# Side-chain replacements in a minibinder against ydhR

The target was ydhR, a putative mono-oxygenase from Actinomycetes, and the sequence used may represent one domain of it. The site comprised two helical stretches and their adjoining loops, met by a helical minibinder of 71 residues.

Target sequence: MRIRIVTFGLTIPVESYNAHAVQIAPEFTAWPGLLGKWWLSDTVSATFGGVYLFASRRDADRSRETGLFQGLFANPALKDITVQEYDVLDTATAITAPTTQTSALQETP

Starting binder: GPSLAEIYVRNIEFFLEASGGVDSGDAKESFVARLKELKERNGSAAELEALHDDVSAKMEAYQKAQEEANQ

Backbone model:
Amino acid sequence: MRIRIVTFGLTIPVESYNAHAVQIAPEFTAWPGLLGKWWLSDTVSATFGGVYLFASRRDADRSRETGLFQGLFANPALKDITVQEYDVLDTATAITAPTTQTSALQETP
Amino acid sequence: GPSLAEIYVRNIEFFLEASGGVDSGDAKESFVARLKELKERNGSAAELEALHDDVSAKMEAYQKAQEEANQ
């Protein structure tokens, strides 16, 4: 697996960014191999962005060719953008990865 | 997914709506009018990039002036 960490500041109010992030978030569900994205909105450190988990390095690399990624760098609402990517140590991560707790009630007739 | 031109339009619209009255009002109205005109005639990605660059430059100048006023 591959992780991308994107951070930036804002030139706009946080509330406006948070609302916009919710509006555009569904578009990332179409990215091949994107297993998850954690959206950052840390007002104490004034840090915003996303942590992306990709199934493979190839999936991460392909996502960089999208308008959605490239448009990140052409947005007046964002400042001080940084991008870092790292390979995941999959064997150790599998030990600590949270199992999605199914809290769904099992109803059987 | 959205094209780069569609992303430029969305980014500029979002910024102009979200920036509130921190922009000098005449410049904001001019940017809104330019964006509307480009959208109506399906302006090129290059024209939208030029508008993006002008908006970004104005915001940088505004932020710089605010920082100097706080000293």
């Amino acid at each position: 697996m591959r992780i991308r960490i994107v951070t930036f500041g804002l030139t706009i109010p946080v509330e406006s960014y948070n609302a916009h992030a919710v509006q555009i978030a569904p578009e990332f569900t179409a990215w091949p191999g994107l297993l998850g994205k954690w959206w950052l909105s840390d007002t104490v450190s004034a840090t915003f962005g996303g942590v992306y988990l990709f199934a493979s390095r190839r999936d991460a690399d392909r996502s960089r060719e999208t308008g959605l990624f490239q448009g990140l760098f052409a947005n007046p609402a964002l400042k001080d953008i940084t991008v870092q990517e790292y390979d995941v140590l999959d064997t150790a991560t599998a030990i600590t990865a949270p199992t999605t707790q199914t809290s769904a009630l099992q109803e059987t007739p | 997914g959205p094209s780069l031109a569609e992303i430029y339009v969305r980014n500029i619209e979002f910024f102009l709506e979200a920036s509130g009255g921190v922009d000098s009002g005449d410049a904001k109205e001019s940017f809104v009018a330019r964006l509307k005109e480009l959208k109506e005639r399906n302006g090129s990605a290059a024209e939208l990039e030029a508008l993006h660059d002008d908006v970004s430059a104005k915001m940088e100048a505004y932020q710089k002036a605010q920082e100097e006023a706080n000293q």

In the starting model, binder helix 1 lay against target Ile12, Ser16, His20 and Glu27 and parts of the segment from Gly67 to Ala77. Helix 3 reached target Thr11, Ala74 and Pro76. All structures were computed, and every change in binding reflects a prediction model's assessment of the interface, not a measurement. Each mutant was built on and compared with the current lead, initially the starting binder.

## 1. F14Y and S19L

Binder Phe14, on helix 1, sat against target Ile12, Ser16, His20 and Ala77, while binder Ser19 grazed that same Ile12. With tyrosine and leucine in their places, predicted binding went sharply downward.

The mutant could not be placed reliably on the target. The tyrosine hydroxyl may have been hard to accommodate, but the larger residue at 19 could also have been responsible.

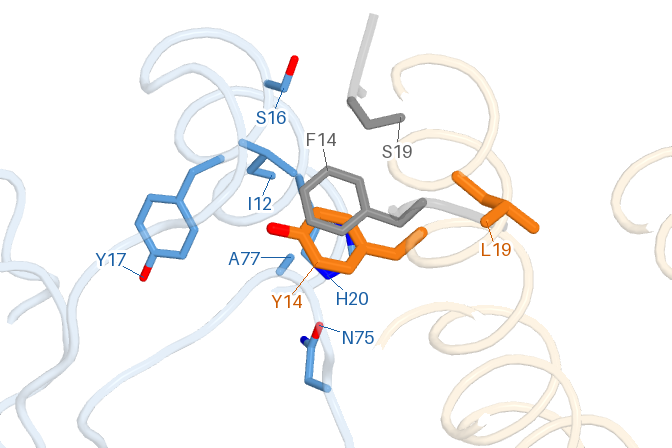
F14Y and S19L, with old side chains in gray, new ones in orange, and target residues including Ile12, Ser16 and His20 in blue. These views use one predicted model apiece and draw its polar contacts as dashes; a bond that most other predictions lack is treated as absent in the text.

## 2. I7L and A18F

Also on helix 1, binder Ile7 touched target Gly67 and Leu68, and binder Ala18 touched target Ile12. Once leucine and phenylalanine were introduced, the design became a much weaker binder in the prediction.

No dependable complex emerged. A ring may not fit where a methyl group already reached the target, although the altered branching at 7 was not tested separately.

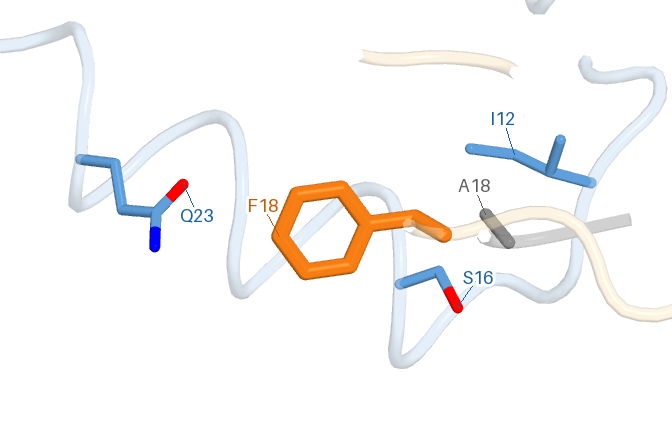
A18F beside target Ile12, Ser16 and Gln23.

## 3. I7S and N11F

Binder Asn11, on helix 1, hydrogen-bonded to the backbone of target Gly71 and Ala74 and rested against Asn75. Phenylalanine was evaluated there, together with serine in place of the binder's Ile7 over target Gly67 and Leu68. The pair badly hurt predicted binding.

The docking was uncertain. A phenyl ring cannot reproduce an amide's hydrogen bonds, and serine offers little packing surface, so either replacement could have contributed.

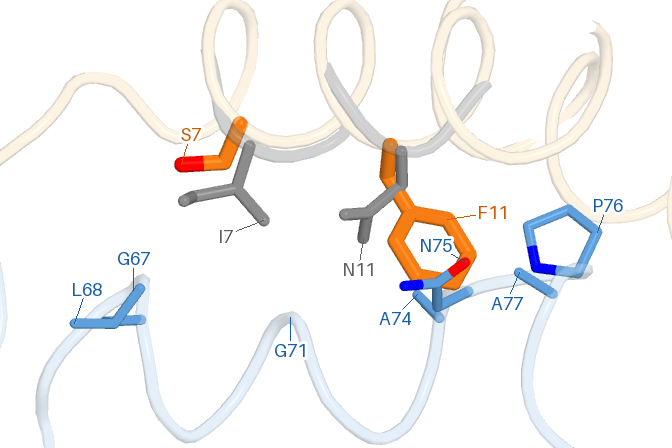
N11F and I7S laid onto the earlier design's pose, near target Gly67, Leu68, Gly71 and Ala74.

## 4. I7Q

Here only binder Ile7, the partner of target Gly67 and Leu68, was changed. Computed binding by the glutamine mutant resembled that of the current lead, which was retained.

Gln7 kept both contacts, presumably through its methylene groups. The position therefore did not seem to require a wholly hydrophobic side chain.

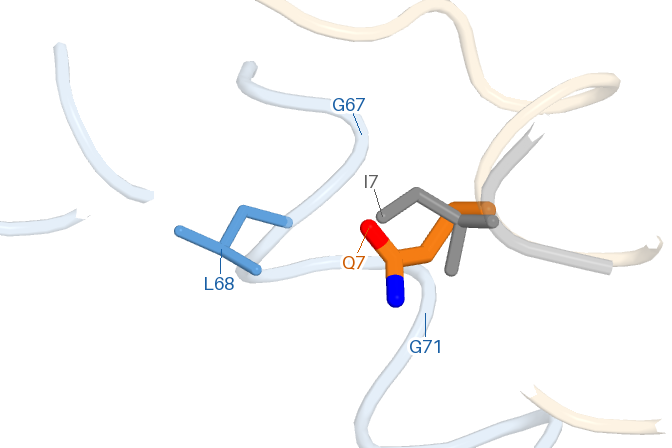
I7Q beside target Gly67, Leu68 and Gly71.

## 5. I7V and Y8I

Two neighbours on binder helix 1 were made smaller: Ile7, over target Gly67 and Leu68, and Tyr8, against target Ala74. Predicted binding moved strongly upward, and this mutant became the current lead.

Val7 kept the old contacts and added target Gly71, while Ile8 still met target Ala74. Binder Pro2 now reached target Leu68, and binder Leu4 reached target Gln70. Glycine and alanine leave the target backbone exposed, so compact side chains may have let the start of the binder settle closer. The gain could not be assigned to either replacement alone.

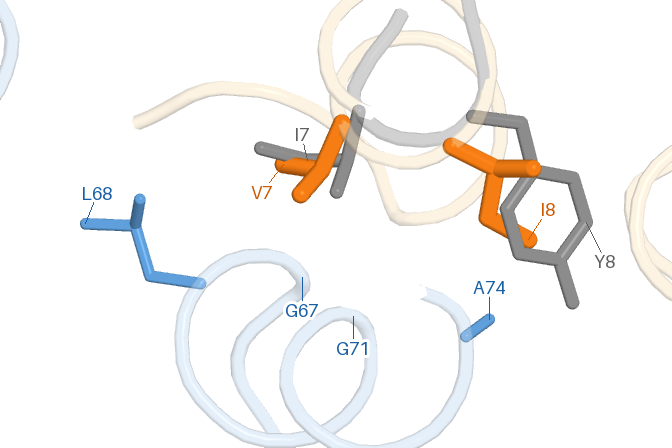
I7V and Y8I with target Gly67, Leu68, Gly71 and Ala74.

## 6. F15L and E49L

Binder Phe15, on helix 1, lay against target Ile12, Pro76 and Ala77, whereas Glu49 on helix 3 only brushed target Ala74. With both changed to leucine, the design was expected to bind far more weakly.

The model found no convincing placement. Leucine may be too small to span the nonpolar patch under the ring, though removing the glutamate's charge could also have mattered.

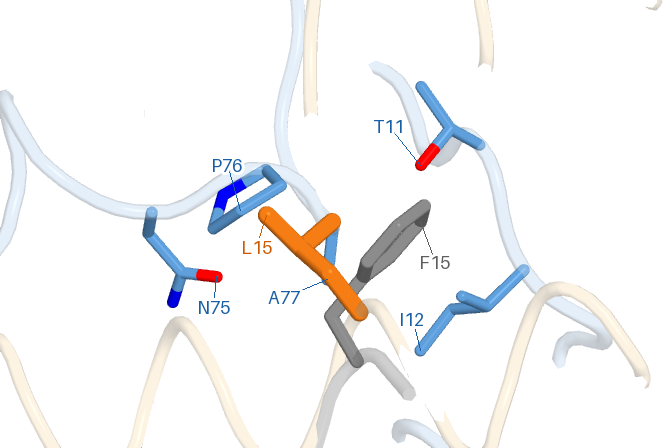
F15L superimposed on the earlier design's pose, with target Ile12, Pro76 and Ala77.

## 7. N11H and F15I

In the current lead, binder Asn11 hydrogen-bonded to target Asn75 as well as to the Gly71 and Ala74 backbone. Binder Phe15 covered target Ile12, Pro76 and Ala77. Histidine and isoleucine at these positions greatly harmed modelled binding.

No contacts could be read with confidence. Histidine can form hydrogen bonds, but perhaps not with asparagine's geometry, and isoleucine lacks phenylalanine's broad face.

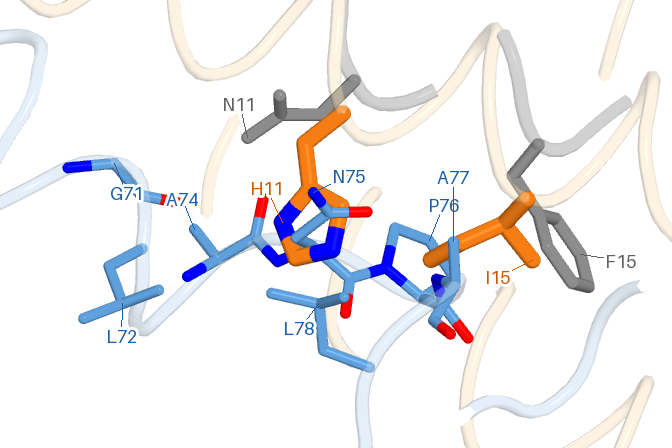
N11H and F15I laid onto the earlier design's pose, near target Gly71, Ala74, Asn75 and Pro76.

## 8. N11W and S56Y

Tryptophan replaced binder Asn11 at its hydrogen bonds to the target backbone, and tyrosine replaced Ser56, which skimmed target Pro76 from helix 3. Predicted binding trailed far behind that of the current lead.

The bound arrangement was unresolved. An indole probably demands too much room this close to the target's main chain, and the tyrosine may have added crowding of its own.

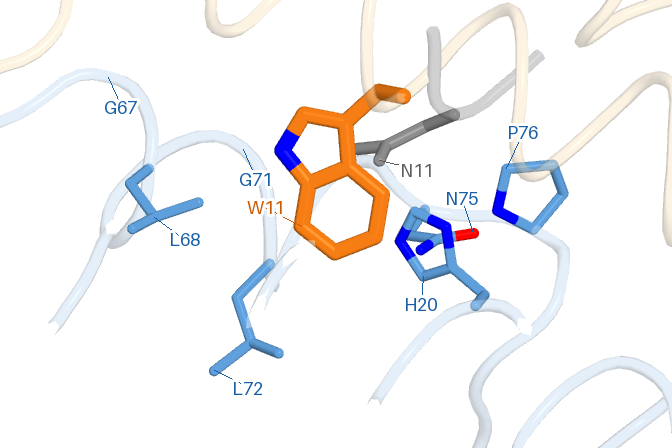
N11W among target His20, Leu68, Gly71 and Asn75.

## 9. N11Q and H52F

Binder His52, on helix 3, contacted target Ala74, Asn75 and Pro76 and hydrogen-bonded to the Asn75 backbone. It became phenylalanine, while binder Asn11, bonded to the same target segment, became glutamine. Computed binding fell steeply.

There was no trustworthy pose to inspect. Glutamine carries its amide one methylene farther out, and phenylalanine has no polar ring atoms, so both links to the target backbone may have suffered.

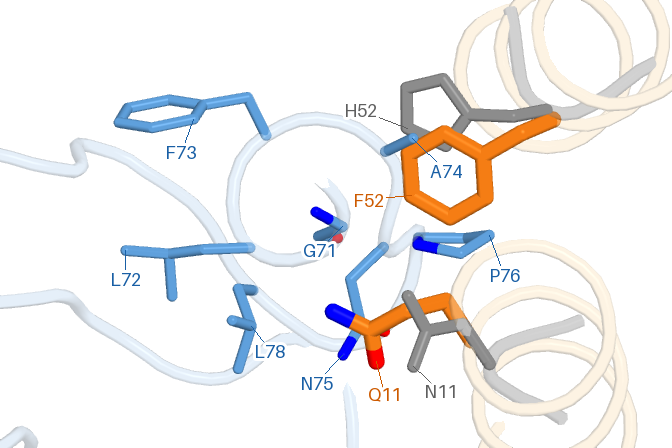
N11Q and H52F overlaid on the earlier design's pose, with target Gly71, Ala74, Asn75 and Pro76.

## 10. S24L

Ser24 lay in a binder loop and made no consistent contact with the target. Once leucine was introduced, the design became a tighter binder in the prediction and took over as the current lead.

Leu24 made no steady contact either, so the contacts did not explain the gain. An effect on the binder's own conformation was possible.

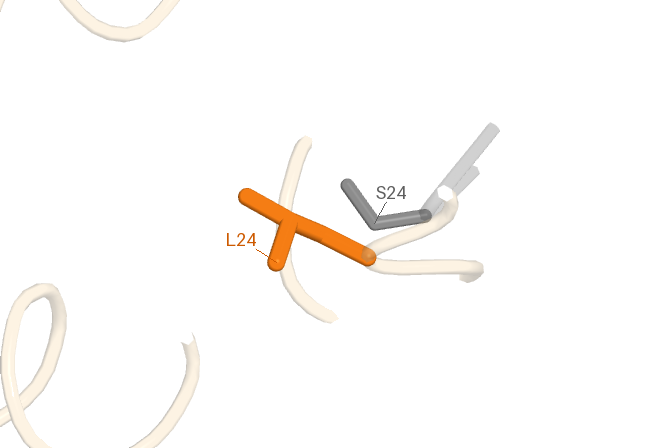
S24L, with no target residue near enough to be drawn.

## 11. H52W and Q63Y

On binder helix 3, His52 held target Ala74, Asn75 and Pro76, and Gln63 lightly touched target Thr11 and Lys79. Tryptophan and tyrosine were evaluated together and hurt predicted binding severely.

Trp52 spread across target Phe73 to Pro76 but lacked the hydrogen bond to the Asn75 backbone. Tyr63 leaned on target Thr11, while binder Met59 lost its contact there. The added aromatic surface apparently did not repay those losses.

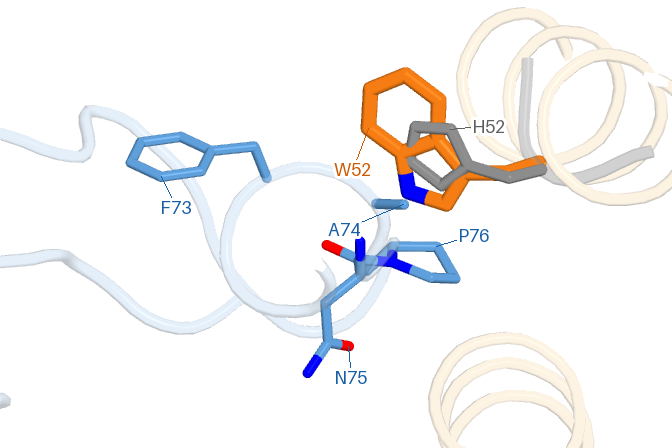
H52W against target Phe73, Ala74, Asn75 and Pro76.

## 12. H52K and V55Y

Lysine replaced binder His52 at the target's Ala74 to Pro76 loop, and tyrosine replaced binder Val55, which rested on target Pro76. Modelled binding fell well short of the current lead's, a large loss.

Lys52 touched target Ala74 and Pro76 but no longer engaged Asn75. Tyr55 found no stable contact, and binder Met59 again left target Thr11. Helix 3 may have seated less well with these longer side chains.

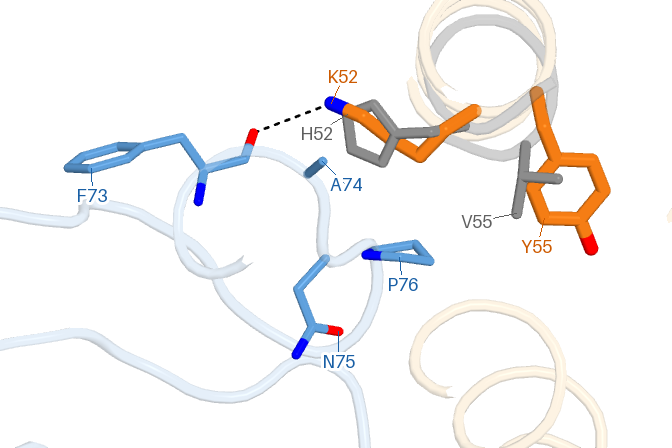
H52K and V55Y beside target Phe73, Ala74, Asn75 and Pro76.

## 13. I8K and K28Y

Binder Ile8 lay on target Ala74, while Lys28, on binder helix 2, had no regular target partner. With lysine at 8 and tyrosine at 28, predicted binding went down.

Lys8 still touched target Ala74. Binder His52 gained a hydrogen bond to that residue's backbone but lost its packing on target Asn75 and Pro76, and binder Arg10 lost target Ile24. A charge beside the nonpolar alanine may have shifted the interface, though an indirect effect of Tyr28 could not be excluded.

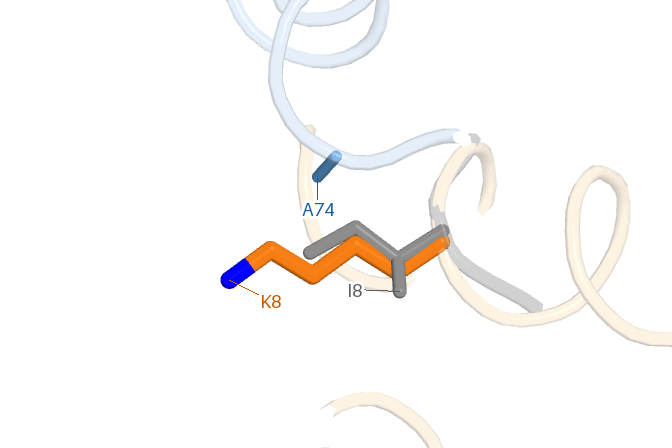
I8K next to target Ala74.

## 14. F14H and A18R

Binder Phe14 and Ala18 shared target Ile12, with the ring also reaching Ser16, His20 and Ala77. Once histidine and arginine took their places, the design was predicted to bind much more weakly.

The model did not settle on a complex. Both replacements brought polarity toward the target isoleucine, which probably suits hydrocarbon partners better.

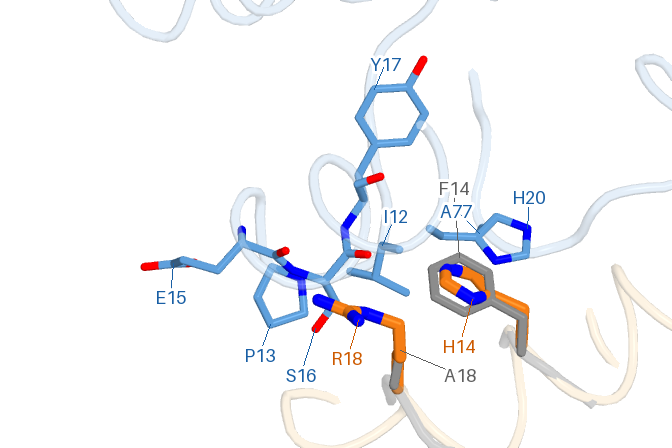
F14H and A18R laid onto the earlier design's pose, near target Ile12, Ser16, His20 and Ala77.

## 15. F14I and V55P

Isoleucine replaced binder Phe14 against target Ile12, Ser16, His20 and Ala77, and proline replaced binder Val55 against target Pro76. The combination was very damaging to computed binding.

No reliable placement was obtained. Isoleucine is hydrophobic but lacks the ring's reach, and proline tends to disrupt a helix, so either could account for the loss.

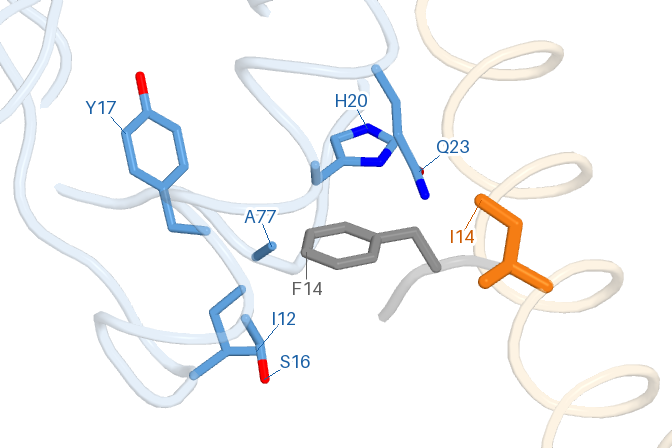
F14I superimposed on the earlier design's pose, with target Ile12, Ser16, His20 and Ala77.

## 16. L4A and N11E

Binder Leu4, which touched target Gln70, was trimmed to alanine. Binder Asn11, bonded to the backbone of target Gly71 and Ala74, became glutamate. Predicted binding lagged far behind the current lead's.

The binder's position was left in doubt. A carboxylate cannot donate hydrogen bonds to backbone carbonyls and is costly to bury, and the shorter residue at 4 may have given up useful packing.

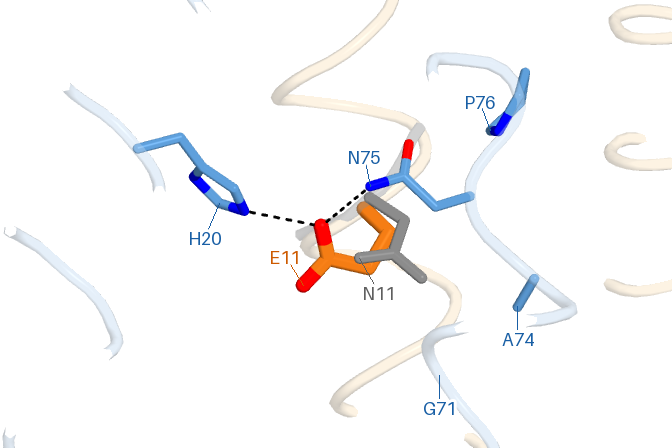
N11E with target His20, Gly71, Ala74 and Asn75.

## 17. S19V and A45V

Binder Ser19 made only glancing contact with target Ile12, and Ala45, on binder helix 3, had no persistent target contact. With valine at both, predicted binding rose, and the mutant became the current lead.

Neither valine steadily touched the target, leaving the gain unexplained by their contacts. Packing within the binder may have changed.

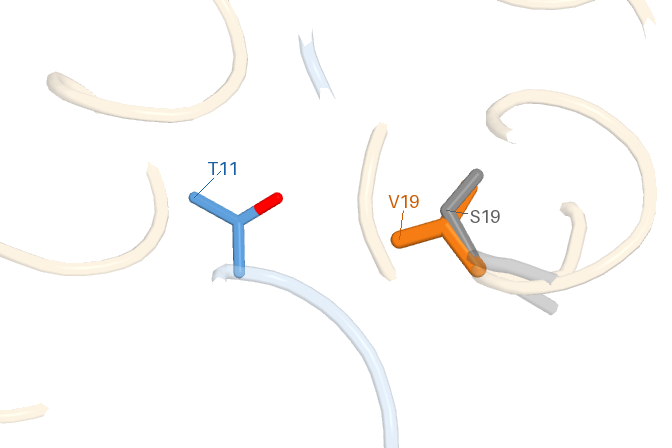
S19V near target Thr11.

## What this target wants from a binder

The best design was mutant 17, carrying I7V, Y8I, S19V, S24L and A45V. Its predicted binding was far better than the starting binder's, and its interface was modelled with confidence.

Final binder: GPSLAEVIVRNIEFFLEAVGGVDLGDAKESFVARLKELKERNGSVAELEALHDDVSAKMEAYQKAQEEANQ

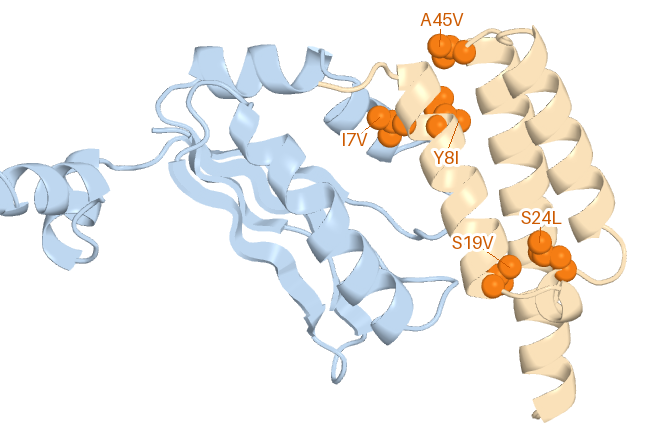
The final complex, with the target in pale blue, the binder in pale orange, and side chains that differ from the start as orange spheres.

On binder helix 1, the predictions favored Asn11, a short amide bonded to the backbone of target Gly71 and Ala74. Beside it they favored Phe14, Phe15 and a small Ala18 around target Ile12, with the rings extending to His20, Pro76 and Ala77. Compact Val7 and Ile8 together suited the target surface from Gly67 to Ala74, although glutamine was tolerated at 7 in the starting binder. Binder Pro2 and Leu4 extended this edge, and Arg10 formed a salt bridge with target Glu27.

On helix 3, the favored arrangement had His52 bonded to the target Asn75 backbone, Val55 on target Pro76, and binder Met59 and Gln63 on target Thr11. Binder Leu24 and the Val19 and Val45 pair improved predicted binding without steady target contact.

The predictions disfavored every mutant that replaced binder Asn11, Phe14, Phe15, Ala18, His52 or Val55, as well as the one with lysine at 8. Each carried two replacements, so the individual costs remain inferences. Taken together, they argued for preserving the hydrogen bonds to the target backbone and both phenyl rings, and against adding bulk or charge where the fit was already close.